User: What is the target?

Model: It is a tetratricopeptide repeat protein from Aeromonas, possibly just one domain of it.

User: Here is the target sequence: MSARLEFEIIENEGRFVFPAAAEQPYRSLLDSLVSESSTDNEFVWSLQALHREEPQNLGVIASLAAHYASDEPETALEYAEKGLALAAALIPTDFTGTMDWREESNHTYFALLHSAIVANMFMGDNDEAWRLINHSLTLNPRDHLSVRLFRDQLPAYVAH
And the starting binder, a 63-residue minibinder: MTAREAYDRILNILIRTDGDPEVTDEEYLEELGYTKEEAEELLEEFLEAVDKLIEIVKEENGL

A model of the two together, with the target as the first chain:
Amino acid sequence: MSARLEFEIIENEGRFVFPAAAEQPYRSLLDSLVSESSTDNEFVWSLQALHREEPQNLGVIASLAAHYASDEPETALEYAEKGLALAAALIPTDFTGTMDWREESNHTYFALLHSAIVANMFMGDNDEAWRLINHSLTLNPRDHLSVRLFRDQLPAYVAH
Amino acid sequence: MTAREAYDRILNILIRTDGDPEVTDEEYLEELGYTKEEAEELLEEFLEAVDKLIEIVKEENGL
Repeated sequence: MSARLEFEIIENEGRFVFPAAAEQPYRSLLDSLVSESSTDNEFVWSLQALHREEPQNLGVIASLAAHYASDEPETALEYAEKGLALAAALIPTDFTGTMDWREESNHTYFALLHSAIVANMFMGDNDEAWRLINHSLTLNPRDHLSVRLFRDQLPAYVAH
Repeated sequence: MTAREAYDRILNILIRTDGDPEVTDEEYLEELGYTKEEAEELLEEFLEAVDKLIEIVKEENGL
């Protein structure tokens, strides 16, 4: 069953709105990884099965993107771009506000950005990584997830 | 340490710190279940994993 994902703006603060239950299987798989109860293959198989059953589950997409970000960055970007496209379609093009990290529903969007940043770094696309980092910082100036550390340690852009 | 291992460690620490690995507020740390000393160890581990990941990125891209 797909949850209807929406985006609300209140006093220049944006947030996604979806049932918390739509993310529960993702949280259970994440807890298993932290507790050392799953092998890497079992984790990926479970996520892929959930993705087949709930193809618009952004949490599952984000976890798949994160899994591939360092080893298979092209595959990670396929997932991350899919998730970002689904979420970005709900954000009005004239939105100029921030997305408060304290809104748990916003965590998945920032996780997708995080995976896309790392994948672009591994592909050597520093310009795109910087663009995504700056996008994340504009939406979340407190820089939860600490993406500025990637920008601070990447070599400065050098024109070709 | 492989790129996968470094990134898994970054993600693990982000989850365990509720997306704020640089937190220093003792009241918030108690809500997360960490002492100040444990939080300092997590931050050190996080920064090391970030440094390692970027080192690998630079190596793979010829930097």
Where does it sit?

Model: It lies across target helices bearing Asp40, His114, Val118, Phe122 and Phe150, and reaches target loops around Trp101 and His144. All structures and binding outcomes here are computed, not measured.

User: Taking the start as the current lead, which way do the binder changes V50Y and I54L shift affinity?

Model: Neither way; predicted affinity is about the same, so the lead stays. In helix 3, Tyr50 keeps valine's contact with target Phe150 and adds hydrogen bonds to His114 and the Leu145 backbone. Leu54, like isoleucine, meets target Phe150 and Gln153. Hydrogen bonds lost elsewhere may offset the gains.

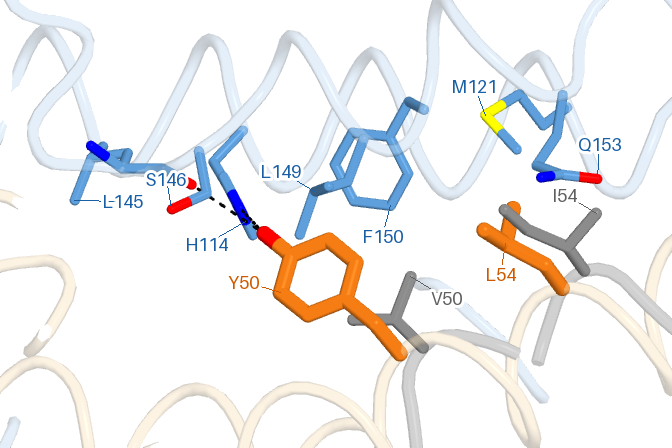
V50Y and I54L near target His114, Phe150 and Gln153, with old side chains gray, new ones orange and target residues blue. The close-ups each come from a single predicted structure, whose polar contacts are dashed; the text counts only contacts that most of the models share.

User: Do I10Y and E22D leave binding unchanged?

Model: No, predicted binding goes down. In helix 1, Ile10 only grazes target His114, whereas tyrosine hydrogen-bonds to it and reaches Phe150. But the shorter loop residue Asp22 loses glutamate's links to target Ser146 and Arg148, which may outweigh that.

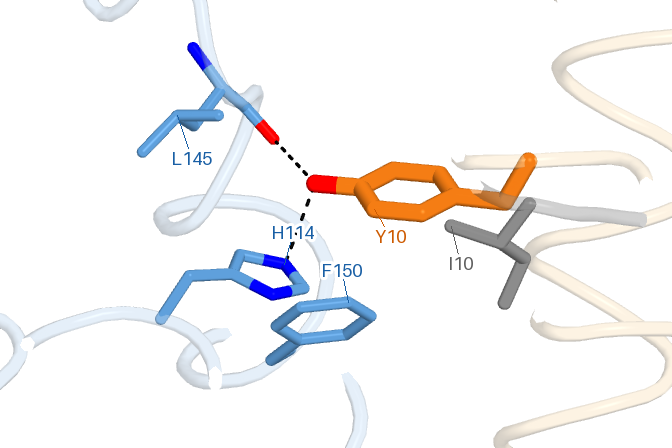
I10Y beside target His114, Leu145 and Phe150.

User: Imagine the current lead with only A3L and L14Y. How does it compare?

Model: Predicted affinity is far lower. In helix 1, Ala3 rests against target Phe122, and Leu14 against His114 and Leu145. Either larger replacement might crowd the interface, but the mutant cannot be placed reliably.

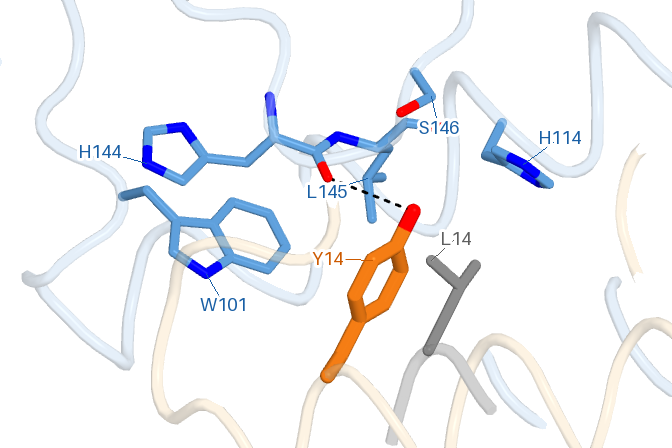
L14Y near target His114 and Leu145.

User: How do L53Y and V57Y affect the thermodynamic favourability of binding?

Model: It falls sharply in the prediction. These helix 3 positions cover target Val118, Met121 and Phe122. The tyrosines keep those contacts, and Tyr53 hydrogen-bonds to target Ser70, but binder Ala3 and Leu14 lose contacts. The bulky rings may displace helix 1.

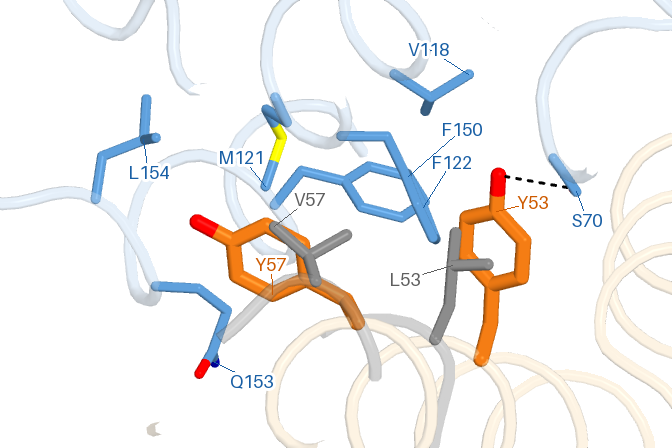
L53Y and V57Y near target Ser70, Val118, Met121 and Phe122.

User: In which direction do D8S and E31K move affinity?

Model: Upward; affinity likely rises, and this mutant becomes the current lead. Neither position, in helices 1 and 2, holds a lasting target contact before or after, so direct contacts don't explain it. The binder becomes less negative, which might suit this acidic target, and its Tyr7 gains hydrogen bonds to target Ser115.

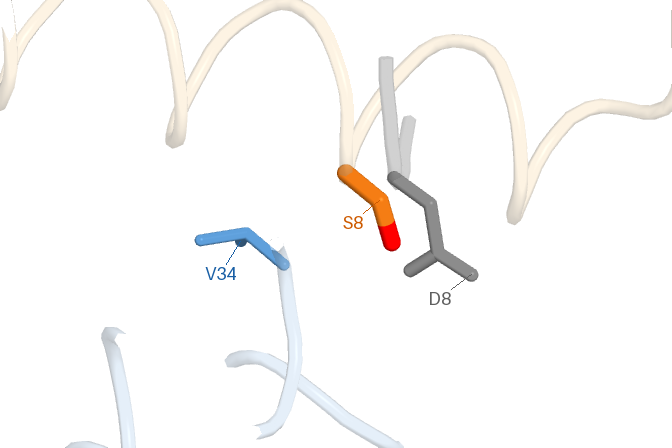
D8S near target Val34.

User: Is binding the same with D18L and L47P?

Model: No, it is predicted to weaken. The loop residue Asp18 hydrogen-bonds to target Trp101 and forms a salt bridge with Arg102. Leucine keeps a backbone bond to Trp101 but cannot pair with a charge. Position 47 trades a faint touch on target Leu149 for Ser146, though proline may distort helix 3. The binder also shifts.

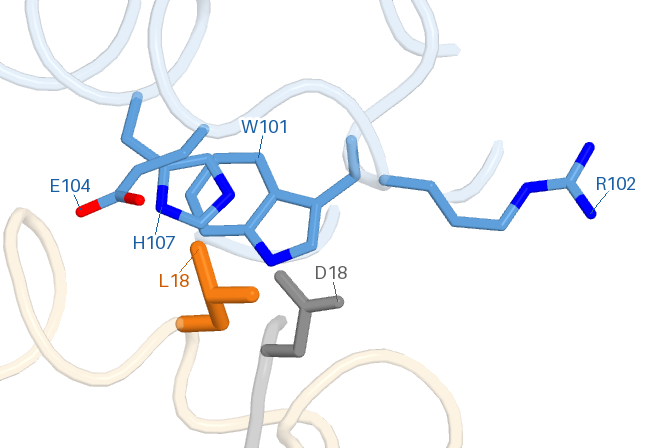
D18L among target Trp101, Arg102, Glu104 and His107.

User: How would a version differing only by F46L and L53I compare?

Model: Its expected affinity is lower. In helix 3, position 46 moves from target Ser146 to Leu149. Leu53 spans target Val118, Phe122 and Phe150, while isoleucine reaches only Phe122, so its different branching may cover this hydrophobic patch less well.

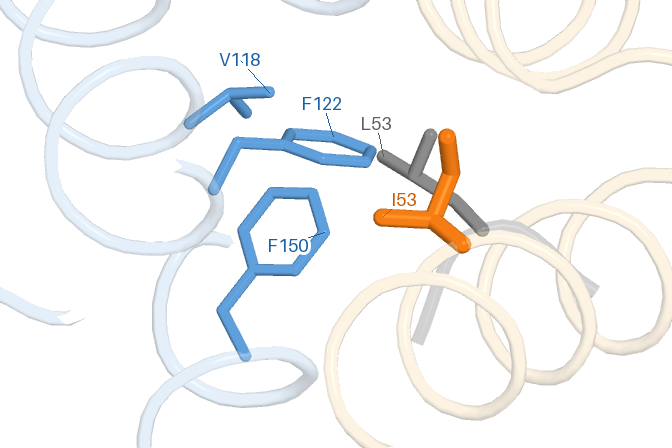
L53I beside target Val118, Phe122 and Phe150.

User: What do F46I and L63F do to the favourability of binding?

Model: It drops steeply in the model. Ile46 loses phenylalanine's contact with target Ser146, while the binder's last residue, previously free, now meets target Leu154 and Pro155. The binder shifts and its Arg4 loses the salt bridge to target Asp40, so the new contact may come at the expense of established ones.

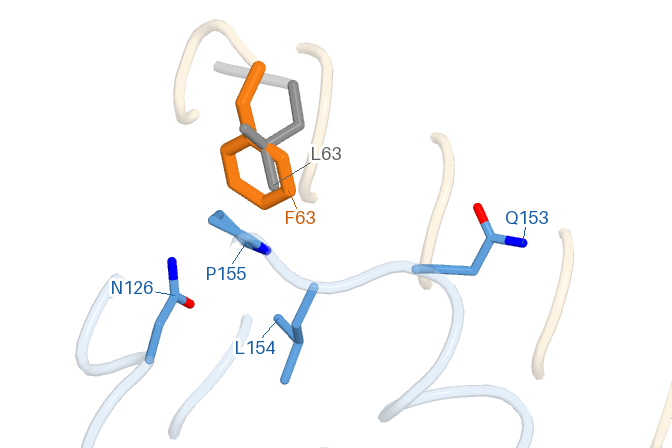
L63F near target Leu154 and Pro155, with the old binder laid onto the new pose.

User: Predict the direction for T24N and L53F.

Model: Downward; affinity likely drops. The loop's Asn24 keeps threonine's hydrogen bond to target Arg102, and Phe53 meets the same hydrophobic residues as leucine. Binder Tyr7 loses its bonds to target Ser115, perhaps nudged by the larger ring.

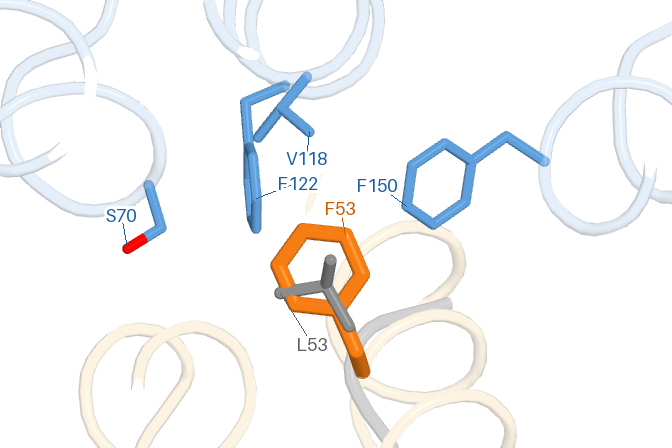
L53F beside target Val118, Phe122 and Phe150.

User: Do Y7E and I10V leave binding as it is?

Model: No, predicted binding is far weaker. Tyr7 in helix 1 lies against target Ala66, Ala69, His114 and Val118, hydrogen-bonding to His114 and Ser115. Glutamate retains only the His114 bond and Val118 contact. Position 10 skims His114 either way, so swapping a ring for a charge in a largely nonpolar pocket is the likelier cause.

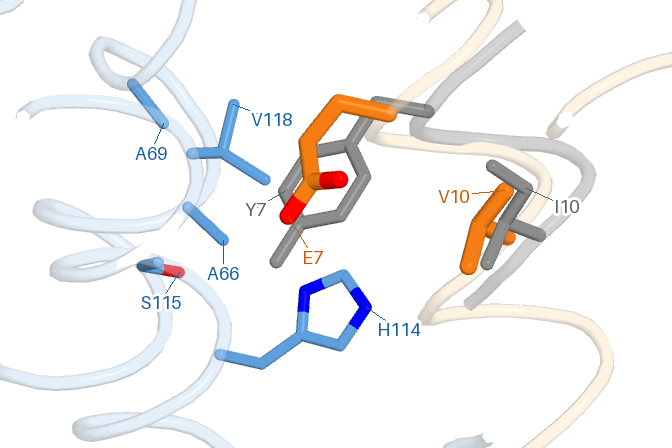
Y7E and I10V near target Ala66, Ala69, His114, Ser115 and Val118.

User: Picture the current lead with just Y28M and E59I. How does it fare?

Model: Predicted affinity is comparable, and the lead stays. Tyr28 in helix 2 leans on target Arg102, which methionine only brushes, and position 59 in helix 3 remains off the interface. The binder shifts, losing Arg4's salt bridge to target Asp40 but pairing Arg9 with target Glu36, which may compensate.

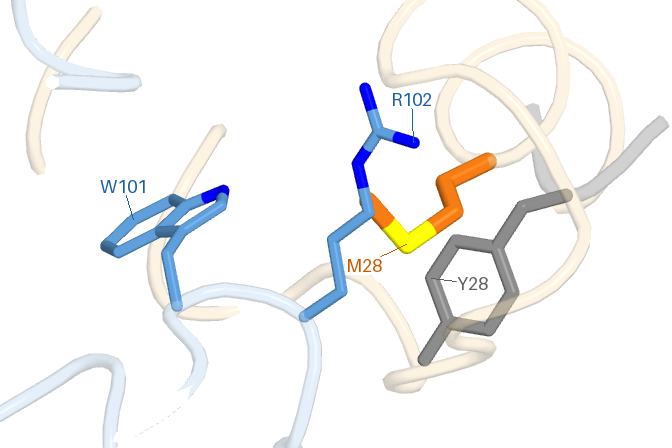
Y28M near target Trp101 and Arg102, with the old binder laid onto the new pose.

User: How is the favourability of binding affected by D20A and V50S?

Model: It is predicted to fall. The loop's Asp20 hydrogen-bonds to target Ser146 and, backbone to backbone, to His144; alanine holds neither. Position 50 moves from target Leu149 to Phe150 as the binder shifts. Both the lost bonds and a polar serine on a hydrophobic surface could contribute.

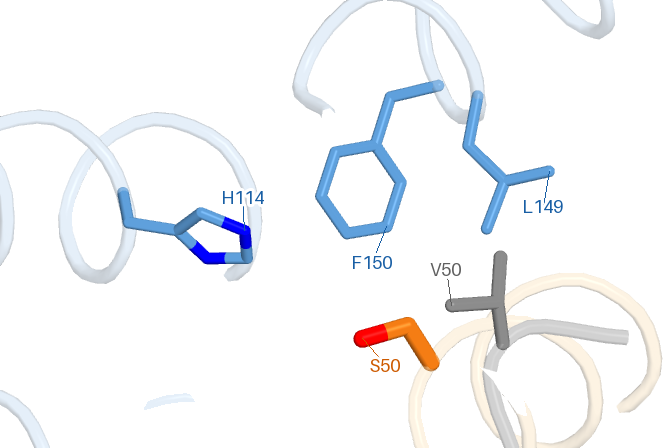
V50S near target Leu149 and Phe150.

User: Which way does affinity go with R4A and L53Y?

Model: Far down in the prediction, with no dependable placement of the binder. Arg4 in helix 1 forms salt bridges with target Asp40 and Asp71, which alanine cannot make. Tyrosine again enlarges position 53 at the hydrophobic patch, so either change could be responsible.

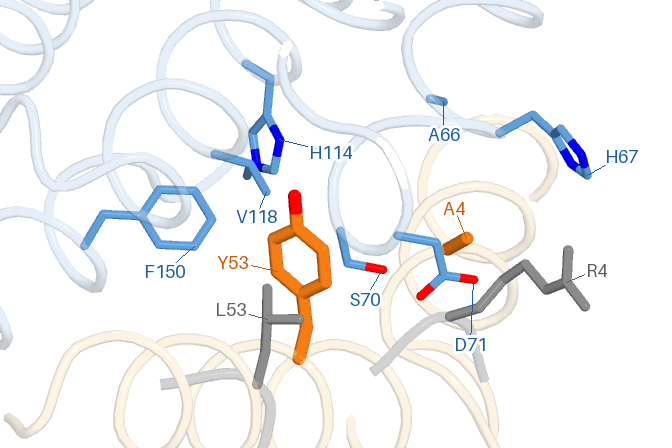
L53Y and R4A near target Asp71, Val118 and Phe150.

User: Is binding unchanged by L53W and K58S?

Model: No, it is predicted to be much weaker, and the binder's position is uncertain. Tryptophan may be too large for Leu53's place between target Val118, Phe122 and Phe150. Further along helix 3, serine may be too short for Lys58's hydrogen bond to target Gln153.

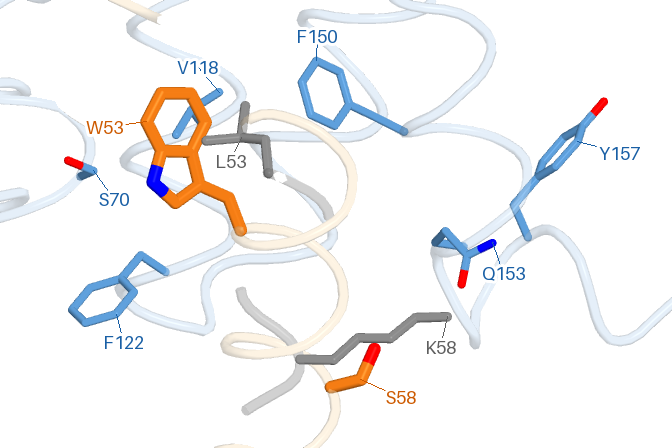
L53W and K58S near target Val118, Phe122, Phe150 and Gln153.

User: Suppose only L11V and E59A differ. How does affinity compare?

Model: It is expected to be lower. Leu11 in helix 1 lightly touches target Val34, Ala66 and His114, and valine falls short of them. Position 59 has no lasting contact either way. Binder Tyr7 loses its bonds to target Ser115, so Leu11 may help seat that helix.

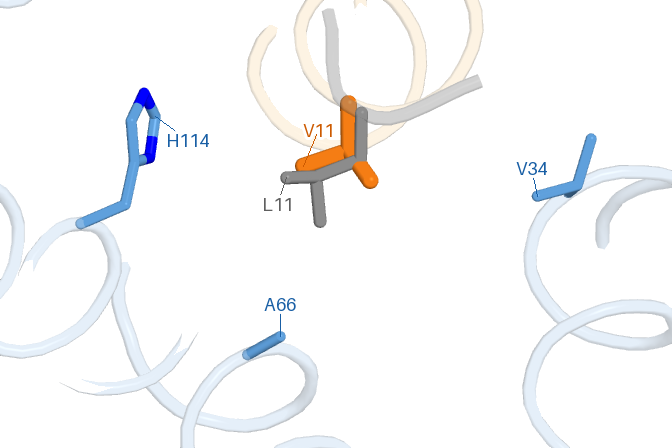
L11V near target Val34, Ala66 and His114.

User: What happens to the favourability of binding with V23E and V57I?

Model: It goes up in the prediction, making this mutant the current lead. Loop position 23 gives up its contacts with target Arg142, and the glutamate just reaches Arg148, a potentially helpful opposite charge. Ile57 keeps valine's contacts with target Met121 and Phe122 and may fill the space better. Binder Phe46 also gains target Leu149. Neither change can be credited alone.

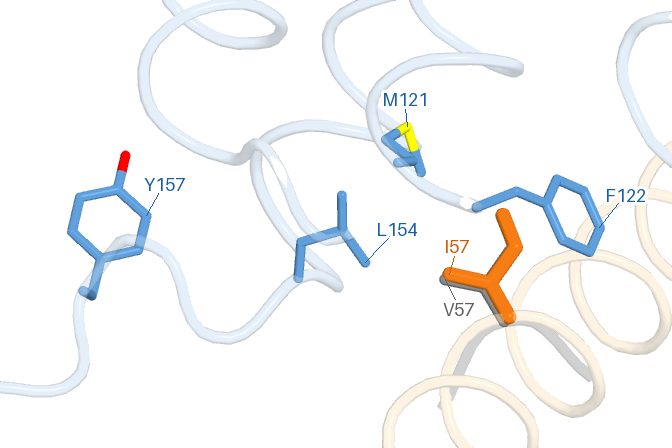
V57I beside target Met121 and Phe122.

User: In which direction do E5K and E22D shift affinity?

Model: Downward; affinity likely drops. Lys5 in helix 1 comes just within reach of target Asp40, while position 22 has no lasting contact before or after. The binder shifts and its Arg4 loses Asp40, possibly through competition from the neighbouring lysine.

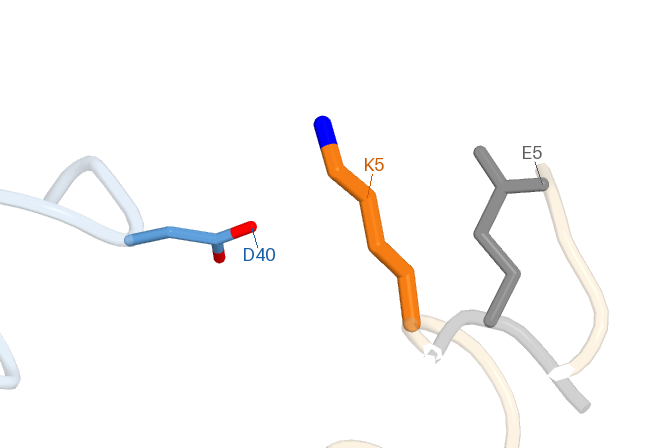
E5K near target Asp40.

User: Which design comes out best?

Model: The one carrying D8S, E31K, V23E and V57I. It is predicted to bind better than the start, with a confidently modelled interface.

Its sequence is: MTAREAYSRILNILIRTDGDPEETDEEYLEKLGYTKEEAEELLEEFLEAVDKLIEIIKEENGL

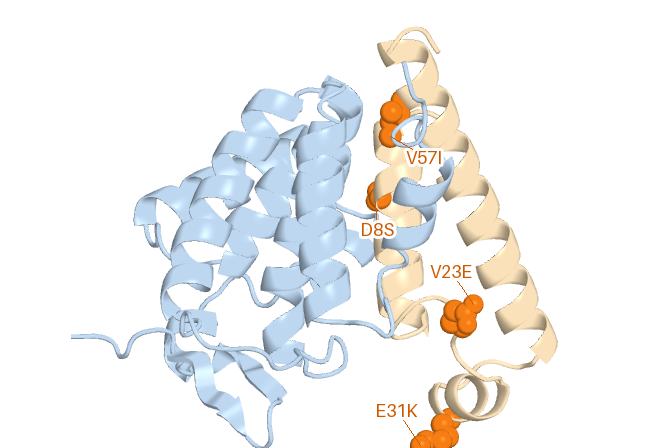
The final complex, with the target pale blue, the binder pale orange and side chains that differ from the start as orange spheres.

User: What does this target want from a binder?

Model: The changes came in pairs, so single-position preferences are inferences. In binder helix 1, the predictions favor arginine at 4 for target Asp40 and Asp71, and tyrosine at 7 for the pocket around His114 and Ser115, with Ala3, Leu11 and Leu14 retained. In the loop, they favor aspartates at 18 and 20, facing target Arg102 and Ser146.

In helix 3, they favor Phe46 and medium aliphatic side chains over the target's hydrophobic patch, especially leucine at 53 and isoleucine at 57. Position 50 appears to tolerate tyrosine. They disfavor aromatics or isoleucine at 53, proline within helix 3, and stripping out the interface charges or Tyr7's ring.